# Exploring an antibody interface on a DUF6299 protein

The surface that this antibody covered on its target, a DUF6299 domain-containing protein, was made mostly of beta strands, with some adjoining loops. Small residues such as glycine and alanine lay among charged aspartates, arginines and a glutamate. The binder was an Fv, the paired variable domains of a heavy and a light chain. All structures and changes in binding described here were computed, not measured.

Target sequence: MRVSTRRLTVTALSALAAATAFTAPADARSHENSISVQEVGHISEDGHVTLYGTYACAPSSPRGVQIQLTLAQDATRLGFGGEEAVCDGREHDWSASASLELVDVHPGAAGAQARLQAASLNSGFGVRVSYLAQAERDIVLEEKHR

Starting antibody: VH: QVQLQESGPGLVKPSETLSLTCTVSGFSVSLYDLHWVRQAPGKGLEWLGVIFGSGKTKYNTPFTSRLTISVDTSKNQFSLKLSSVTAADTAVYYCARSIFVSLKHWGQGTLVTVSS VL: EIVLTQSPDFQSVTPKEKVTITCRASQSVDDFLHWYQQKPDQSPKLLIKHASETVSGIPSRFSGSGSGTDFTLTINSLEAEDAATYYCQQSNIYPFTFGQGTKLEIK

This is the structural model for those sequences.
Amino acid sequence: MRVSTRRLTVTALSALAAATAFTAPADARSHENSISVQEVGHISEDGHVTLYGTYACAPSSPRGVQIQLTLAQDATRLGFGGEEAVCDGREHDWSASASLELVDVHPGAAGAQARLQAASLNSGFGVRVSYLAQAERDIVLEEKHR
Amino acid sequence: QVQLQESGPGLVKPSETLSLTCTVSGFSVSLYDLHWVRQAPGKGLEWLGVIFGSGKTKYNTPFTSRLTISVDTSKNQFSLKLSSVTAADTAVYYCARSIFVSLKHWGQGTLVTVSS
Amino acid sequence: EIVLTQSPDFQSVTPKEKVTITCRASQSVDDFLHWYQQKPDQSPKLLIKHASETVSGIPSRFSGSGSGTDFTLTINSLEAEDAATYYCQQSNIYPFTFGQGTKLEIK
């Protein structure tokens, strides 16, 4: 299984907003954590599924926040992702791909869950996963030529 | 607005086939996983099975020989047939749609009584 | 098939108190464990998904925790309208299964 992240787009510096003196929209930075999944995902001819969406997380977030995906189709479940999020309070695009070599996933209806999650040590020895944001969506997987 | 509504006979004789239809609105039956769940009077919930968007099905083990779930895309409906019923099949029957893998949208339920 | 065992089967509770209901799975369901509320003569209503995720429109006094085999639904500061039967349900492995239910009454 191959997992990769696509389209962590441009961490544009906020310096332009400061240069204009009136305005980064303060509301763009009053930053509830969020994640979304785009309604259409793609299956490539070389046997990869790709999902897409957006996310935002606050600068006060723990280090190592990751995007985690689960795709469900029929009785099949496929987990992938795990790329680190940029938590700067701004919205970012995400994309992530996985190989379908070992799983039966095909064009058509599917379900997806996306999470922004962080791992931390409990007091003592355990690892605790916390979810900064989560979304589930019914999606459609389409073939993508090329 | 997502809505599901069960319909069918409220009384079925023993040994006959129980047949129910779920009519849906606000979505296409061909794009979602669609479930049947039942509840005998005074008892808990029992998952019967699912038809996936692909048309494949999974049934709960006790029902594999008696249960058929099918879809009619032209009517935007899916259905349940349960053959060879007994009094133990008396229950409220619910249709439901999952979002991802949790059962978010439910019909109101319809009581089916199996009695001579 | 995965058996879900809830505790307690029945509980009579004073309003404003904290209520805890447990669900134990016979084998791991990861976090594919969901909680439903059912009031008399109504359809089940999804309360908590994936062990601990909130559902839109559900009061914040409901919360869930756990993973693997041991799960808990908590109602902080019980309200009178919370009198209902509560079910856990797993979606990790087909067939999907429900716990036997926990009935809460108000005293």

Numbering runs sequentially along each chain and follows no antibody scheme. At the start, the binding loop CDR-H3 lay against the target's strands, CDR-H2 met the loop bearing target Asp74 and Ala75, and the light chain reached target Arg77, Arg115 and Glu136. Each mutant was built from and compared with the parent, the best design up to that point.

## Heavy-chain tyrosine 32 to tryptophan, light-chain aspartate 31 to phenylalanine

This mutant was predicted to bind far worse. In the parent, heavy-chain Tyr32 rested against target Asp138, and light-chain Asp31 formed a salt bridge with target Arg115. Phenylalanine cannot supply that charge, and tryptophan needs more room than tyrosine. Either could have mattered, but the mutant gave no reliable bound structure to inspect.

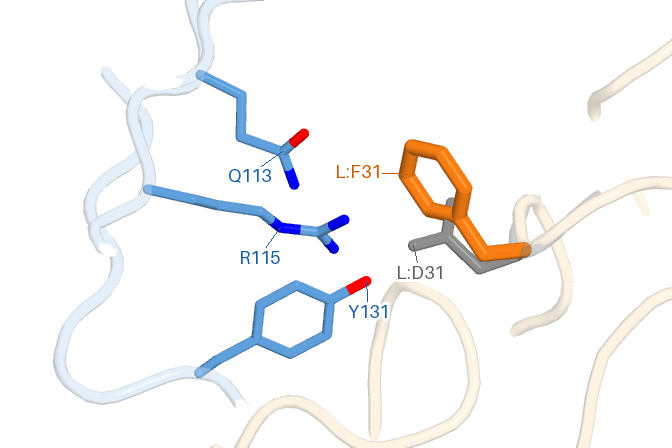
Light-chain aspartate 31 to phenylalanine, overlaid on the parent's pose, with the old side chain in gray, the new in orange, and target Gln113, Arg115 and Tyr131 in blue. Here and below, any dashes link polar atoms that lie close in one sampled model; some don't hold up in repeat predictions, and the text doesn't count them.

## Heavy-chain tyrosine 32 to histidine and arginine 97 to histidine

With both histidines, the antibody was predicted to bind better, and it became the parent. Heavy-chain His32, in CDR-H1, kept the tyrosine's packing against target Asp138 and added a hydrogen bond. In CDR-H3, His97 replaced the arginine's salt bridge to the same aspartate with a hydrogen bond. Compact donors may have suited this carboxylate better than a long, flexible cation, although neither mutation was tested alone.

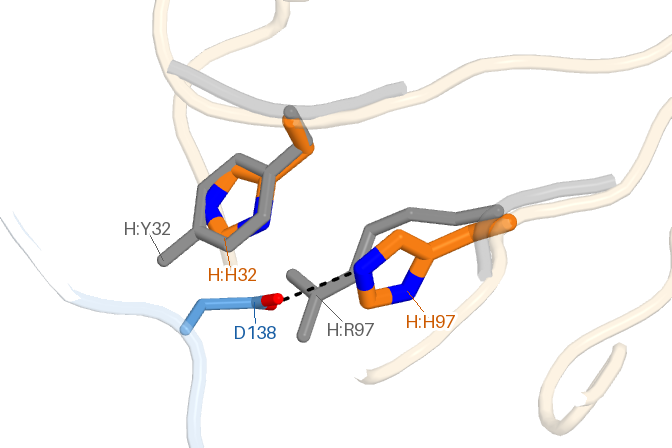
Heavy-chain tyrosine 32 to histidine and arginine 97 to histidine, beside target Asp138.

## Heavy-chain phenylalanine 52 to lysine and serine 102 to histidine

Predicted binding fell sharply, and the mutant could not be placed on the target with confidence. Heavy-chain Phe52 had lain against target Asp74 and Ala75, while heavy-chain Ser102 only grazed target Glu136. A lysine near an aspartate looks attractive, but the ring's flat packing surface may have been worth more than an added charge.

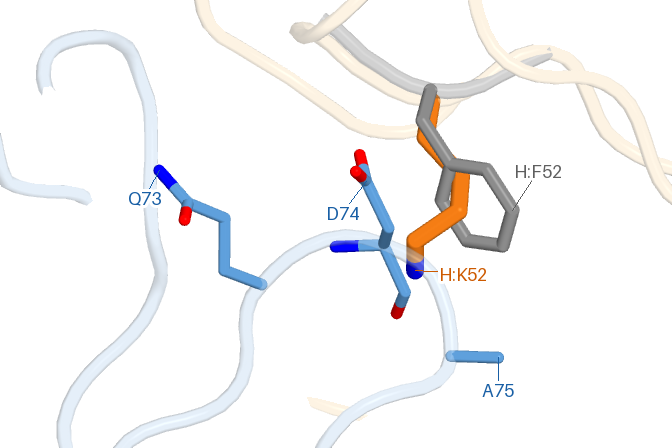
Heavy-chain phenylalanine 52 to lysine, overlaid on the parent's pose near target Gln73, Asp74 and Ala75.

## Heavy-chain phenylalanine 100 to leucine, light-chain aspartate 31 to asparagine

These mutations gave an antibody predicted to bind worse. Heavy-chain Phe100 had covered target Thr70, Ala72, Gly111, Ala112, Gln113 and Glu136, and the smaller leucine no longer reached Thr70. Light-chain Asn31 gave up the salt bridge to target Arg115, instead touching target Tyr131 and hydrogen bonding to Gln134.

The antibody also shifted, breaking the bond from heavy-chain His97 to target Asp138 and the salt bridge from light-chain Glu53 to target Arg115. New light-chain contacts apparently did not compensate.

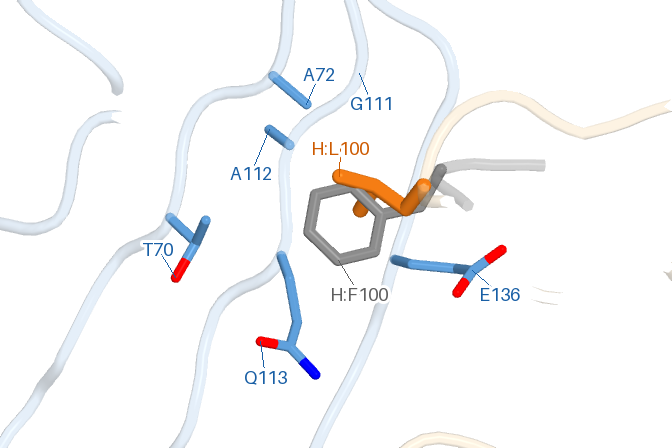
Heavy-chain phenylalanine 100 to leucine, among target Thr70, Ala72, Gly111, Ala112, Gln113 and Glu136.

## Heavy-chain histidine 32 to tyrosine and valine 101 to leucine

The prediction here was for worse binding. Heavy-chain Leu101 packed against target Arg77, which the valine had only brushed, but the restored Tyr32 touched target Asp138 without hydrogen bonding to it. Hydrogen bonds from heavy-chain His97 to target Asp138 and from light-chain His50 to target Gln113 disappeared too. Those polar losses may have outweighed the added packing.

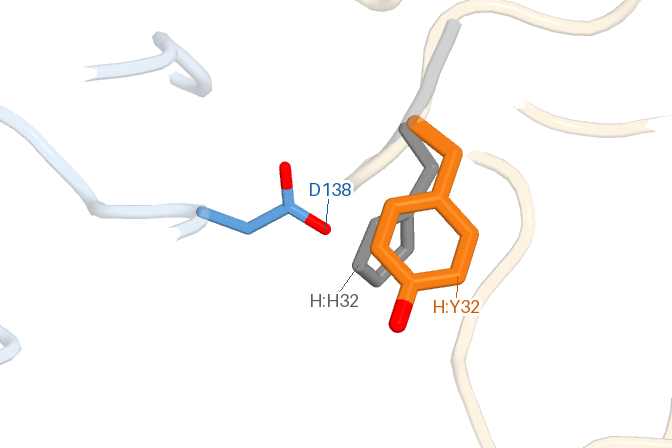
Heavy-chain histidine 32 to tyrosine, next to target Asp138.

## Heavy-chain isoleucine 99 to tyrosine, light-chain tyrosine 94 to glutamine

This combination was predicted to bind much worse. Both original residues supplied packing, heavy-chain Ile99 against target Glu136 and light-chain Tyr94 against target Ala75. Crowding at the first site or loss of a ring at the second could have been responsible, but no dependable model of the complex emerged.

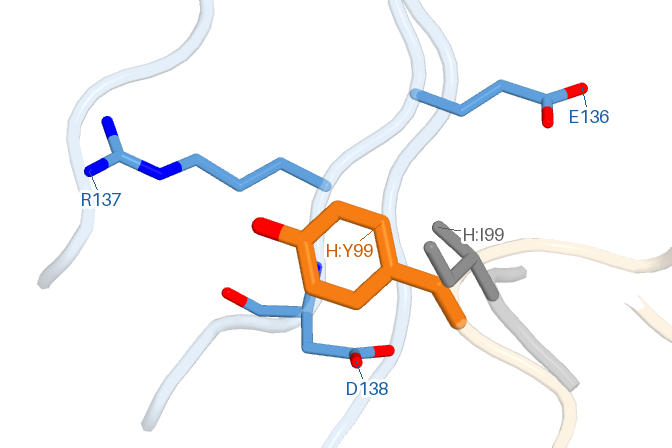
Heavy-chain isoleucine 99 to tyrosine, overlaid on the parent's pose by target Glu136, Arg137 and Asp138.

## Heavy-chain serine 98 to histidine and phenylalanine 100 to threonine

Far worse binding was predicted for this CDR-H3 mutant, whose position on the target remained uncertain. The antibody's Ser98 had made only a glancing contact with target Asp138, whereas its Phe100 spread across the strands around target Gly111. Threonine was probably too small and polar to replace that ring, though the bulkier histidine may also have contributed.

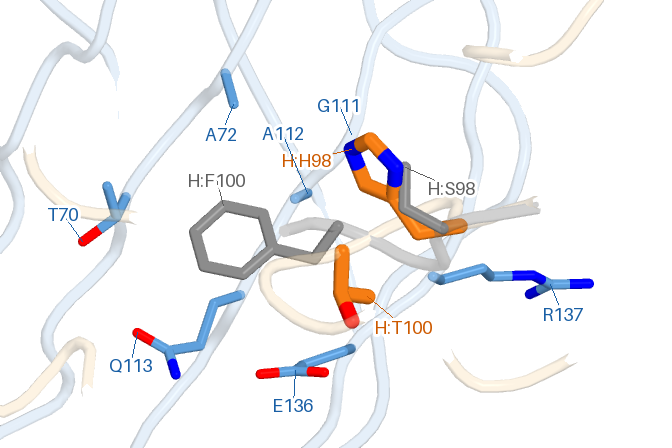
Heavy-chain serine 98 to histidine and phenylalanine 100 to threonine, overlaid on the parent's pose near target Ala72, Gly111, Glu136 and Arg137.

## Light-chain phenylalanine 32 to tyrosine and glutamate 53 to valine

This mutant was predicted to bind better, and both mutations joined the histidines in the new parent. Light-chain Glu53, in CDR-L2, had formed a salt bridge with target Arg115 and a hydrogen bond with Gln134, but it also sat close to the target's negatively charged Glu136. Valine merely grazed target Gln134, so relief of charge repulsion may have outweighed the lost bonds. Light-chain Tyr32 kept a faint contact with target Arg77 and added one with Thr70, and it could share the credit.

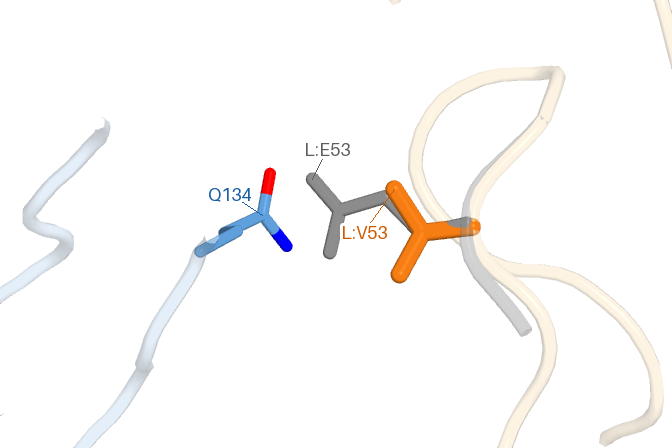
Light-chain glutamate 53 to valine near target Gln134, with the earlier antibody overlaid on the new pose.

## Heavy-chain isoleucine 99 to glutamine, light-chain asparagine 92 to glutamate

Predicted binding was about the same, so the parent stayed. Heavy-chain Gln99 packed against target Glu136 as isoleucine had, suggesting that this contact did not require a hydrophobic residue. Light-chain Glu92, like the asparagine, scarcely reached target Arg77 and formed no salt bridge despite its complementary charge.

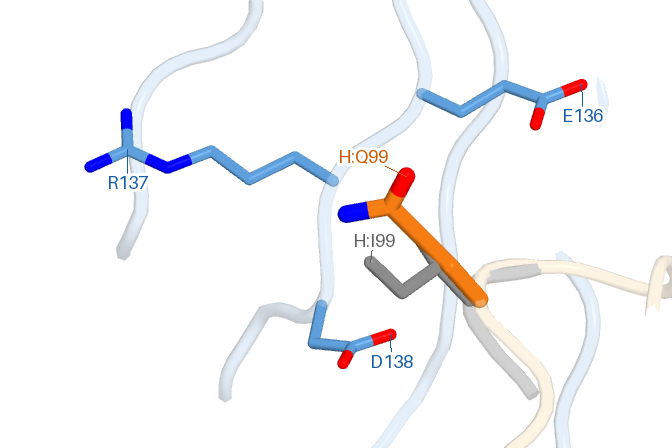
Heavy-chain isoleucine 99 to glutamine, alongside target Glu136, Arg137 and Asp138.

## Heavy-chain phenylalanine 52 to asparagine and isoleucine 99 to lysine

The antibody was predicted to bind far worse with this pair, and its modelled placement was unreliable. Asparagine removed the ring that had covered target Asp74 and Ala75, while lysine replaced the isoleucine beside target Glu136. Both replacements of heavy-chain Phe52 had now accompanied large losses, hinting that the ring mattered, though each came with another mutation.

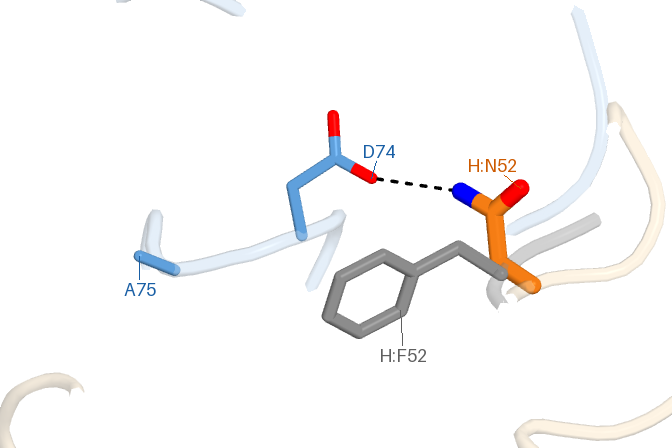
Heavy-chain phenylalanine 52 to asparagine, at target Asp74 and Ala75.

## Heavy-chain phenylalanine 100 to isoleucine, light-chain valine 53 to proline

A large drop in predicted binding followed. Heavy-chain Ile100 still covered target Gly111, Ala112, Gln113 and Glu136 but missed Thr70 and Ala72, and heavy-chain His97 lost its bond to target Asp138. Light-chain Pro53 gained packing against target Tyr131, although proline may also have constrained CDR-L2. As with leucine, hydrophobic character seemed a poor substitute for the reach of phenylalanine.

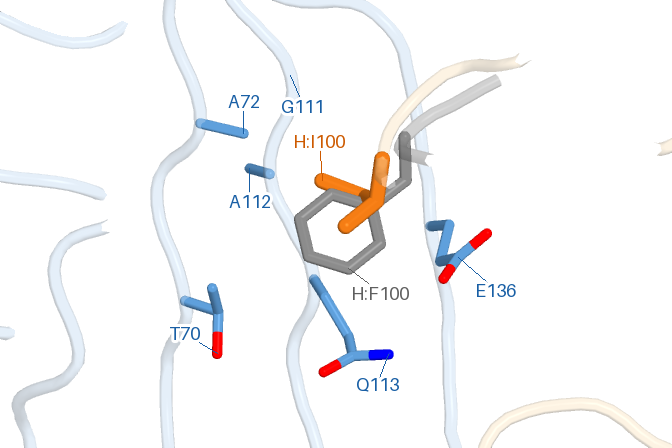
Heavy-chain phenylalanine 100 to isoleucine, with target Thr70, Ala72, Gly111, Ala112, Gln113 and Glu136.

## Heavy-chain lysine 58 to tryptophan, light-chain serine 91 to tyrosine

This mutant was predicted to bind far worse, which the mutated residues' own contacts did not explain. Heavy-chain Trp58 skimmed target Ala75 as lysine had, and light-chain Tyr91 retained the backbone hydrogen bond with target Arg77. Elsewhere, heavy-chain His97 lost its bond to target Asp138, and heavy-chain Val101 its packing against target Arg77. The added bulk may have disturbed CDR-H3 indirectly.

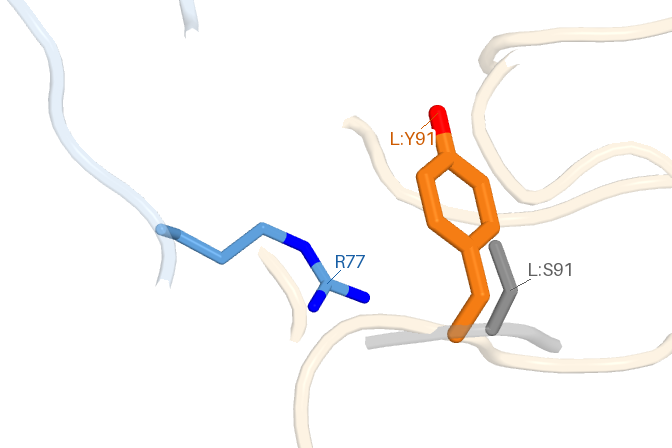
Light-chain serine 91 to tyrosine, beside target Arg77.

## Heavy-chain valine 101 to tryptophan, light-chain serine 91 to tyrosine

Binding was again predicted to be far worse. Heavy-chain Trp101 extended the valine's contact with target Arg77 to Thr70 and Ala72, and light-chain Tyr91 kept its backbone bond. However, heavy-chain His97 lost its bond to target Asp138, and neither heavy-chain Ile99 nor light-chain Lys49 still packed against target Glu136. The larger rings appeared to gain local contact at the expense of the wider fit.

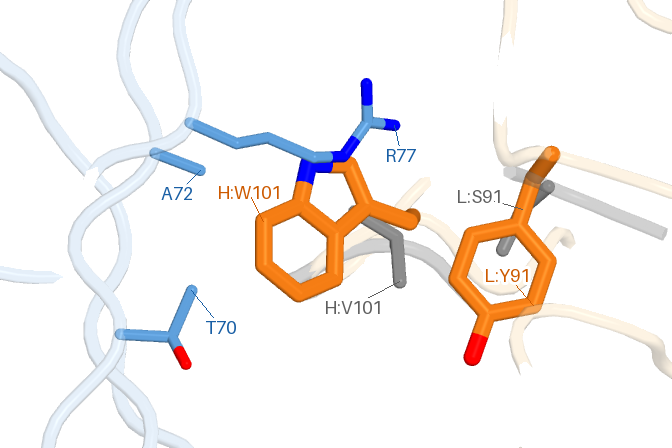
Heavy-chain valine 101 to tryptophan and light-chain serine 91 to tyrosine, near target Thr70, Ala72 and Arg77.

## Heavy-chain phenylalanine 100 to arginine, light-chain lysine 49 to tyrosine

This pair was predicted to bind much worse and yielded no trustworthy complex. Arginine put a charge where heavy-chain Phe100 had covered the target's small strand residues. Tyrosine removed the charge with which light-chain Lys49, a framework residue, had paired with target Glu136. Either change could plausibly have unsettled the interface.

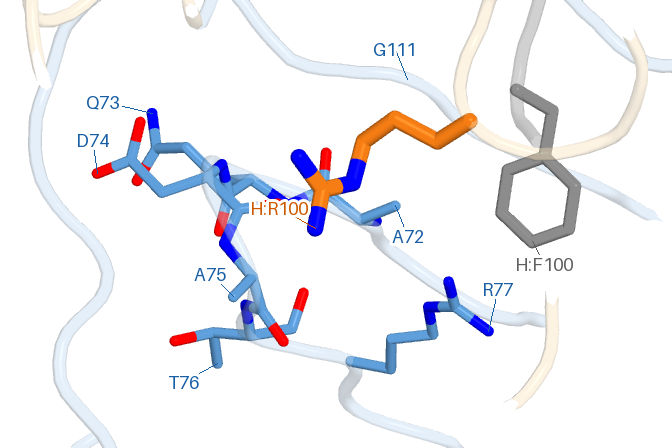
Heavy-chain phenylalanine 100 to arginine, overlaid on the parent's pose near target Ala72 through Arg77 and Gly111.

## Light-chain aspartate 31 to proline and serine 91 to aspartate

Predicted binding worsened greatly. Light-chain Asp91 added a salt bridge to its backbone bond with target Arg77, but Pro31 made no lasting contact, forfeiting the aspartate's salt bridge to target Arg115 and hydrogen bond to Tyr131. The antibody shifted, losing hydrogen bonds from heavy-chain His97 to target Asp138 and from light-chain His50 to target Glu136. The new charge pair was apparently too little in return.

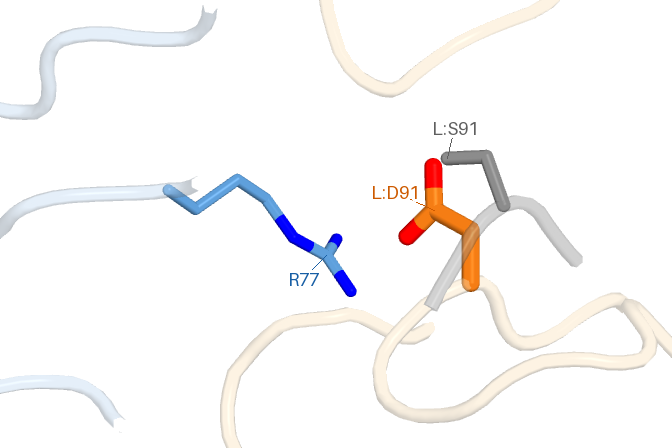
Light-chain serine 91 to aspartate, next to target Arg77.

## Heavy-chain histidine 32 to tyrosine, light-chain valine 55 to leucine

This mutant was predicted to bind about as well as the parent and was not kept. Heavy-chain Tyr32 packed against target Asp138 without the histidine's hydrogen bond, and light-chain position 55 had no steady contact before or after. This time heavy-chain His97 kept its own bond to that aspartate, unlike in the earlier return to tyrosine, suggesting that it was the more important histidine.

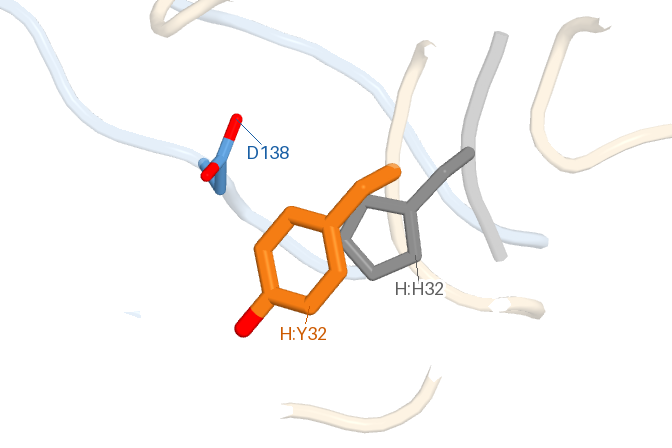
Heavy-chain histidine 32 to tyrosine, shown with target Asp138.

## Light-chain threonine 54 to leucine and isoleucine 93 to aspartate

Predicted binding was essentially unchanged, and the parent remained. Neither position, in CDR-L2 and CDR-L3 respectively, held a stable contact with the target before or after mutation, which probably explains why such different chemistry was tolerated.

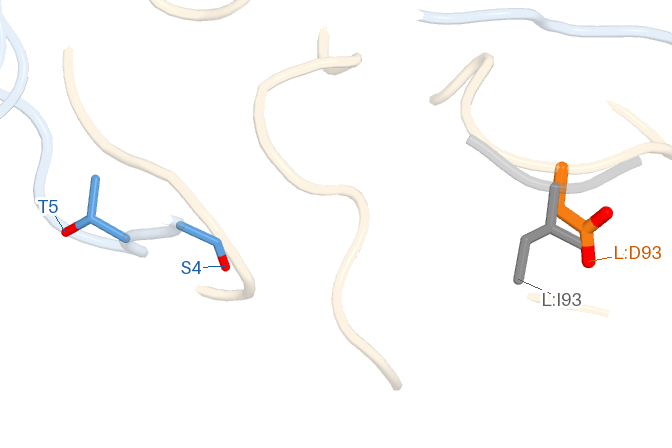
Light-chain isoleucine 93 to aspartate, shown with target Ser4 and Thr5.

## What this target wants from a binder

The best design carried heavy-chain tyrosine 32 to histidine and arginine 97 to histidine, together with light-chain phenylalanine 32 to tyrosine and glutamate 53 to valine. It was predicted to bind far better than the starting antibody, with a confidently modelled interface.

Final antibody: VH: QVQLQESGPGLVKPSETLSLTCTVSGFSVSLHDLHWVRQAPGKGLEWLGVIFGSGKTKYNTPFTSRLTISVDTSKNQFSLKLSSVTAADTAVYYCAHSIFVSLKHWGQGTLVTVSS VL: EIVLTQSPDFQSVTPKEKVTITCRASQSVDDYLHWYQQKPDQSPKLLIKHASVTVSGIPSRFSGSGSGTDFTLTINSLEAEDAATYYCQQSNIYPFTFGQGTKLEIK

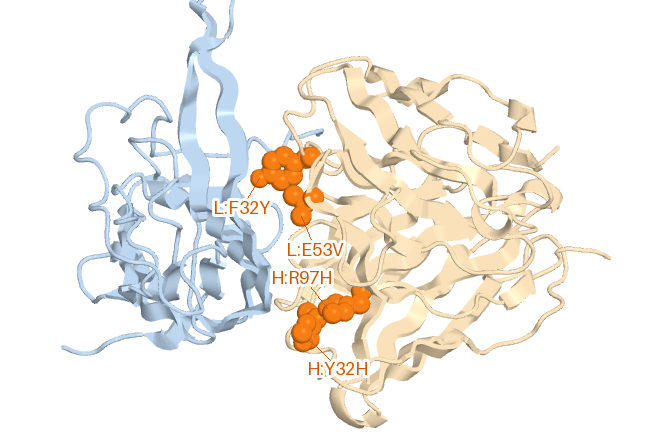
The final complex, with the target in pale blue, the antibody in pale orange and the side chains changed from the start as orange spheres.

Because mutations came in pairs, preferences at single positions remain inferences. On the heavy chain, the predictions favored phenylalanine at position 100, spanning the strands from target Thr70 to Glu136, and at position 52, against target Asp74 and Ala75. They also favored compact hydrogen bond donors at target Asp138, especially heavy-chain His97. Its bond was missing from every poorer mutant that still gave an interpretable structure.

On the light chain, the predictions favored complementary charges, with Asp31 facing target Arg115 and Lys49 facing target Glu136, supported by hydrogen bonds from light-chain His50. Neutral valine at position 53 fared better, alongside tyrosine at 32, than an acid close to target Glu136.

The predictions argued against replacing either heavy-chain phenylalanine with a smaller or charged residue, and against enlarging heavy-chain Val101 or light-chain Ser91 beside target Arg77. Small side chains were favored there, since larger ones came with losses elsewhere in the interface even when they made new contacts.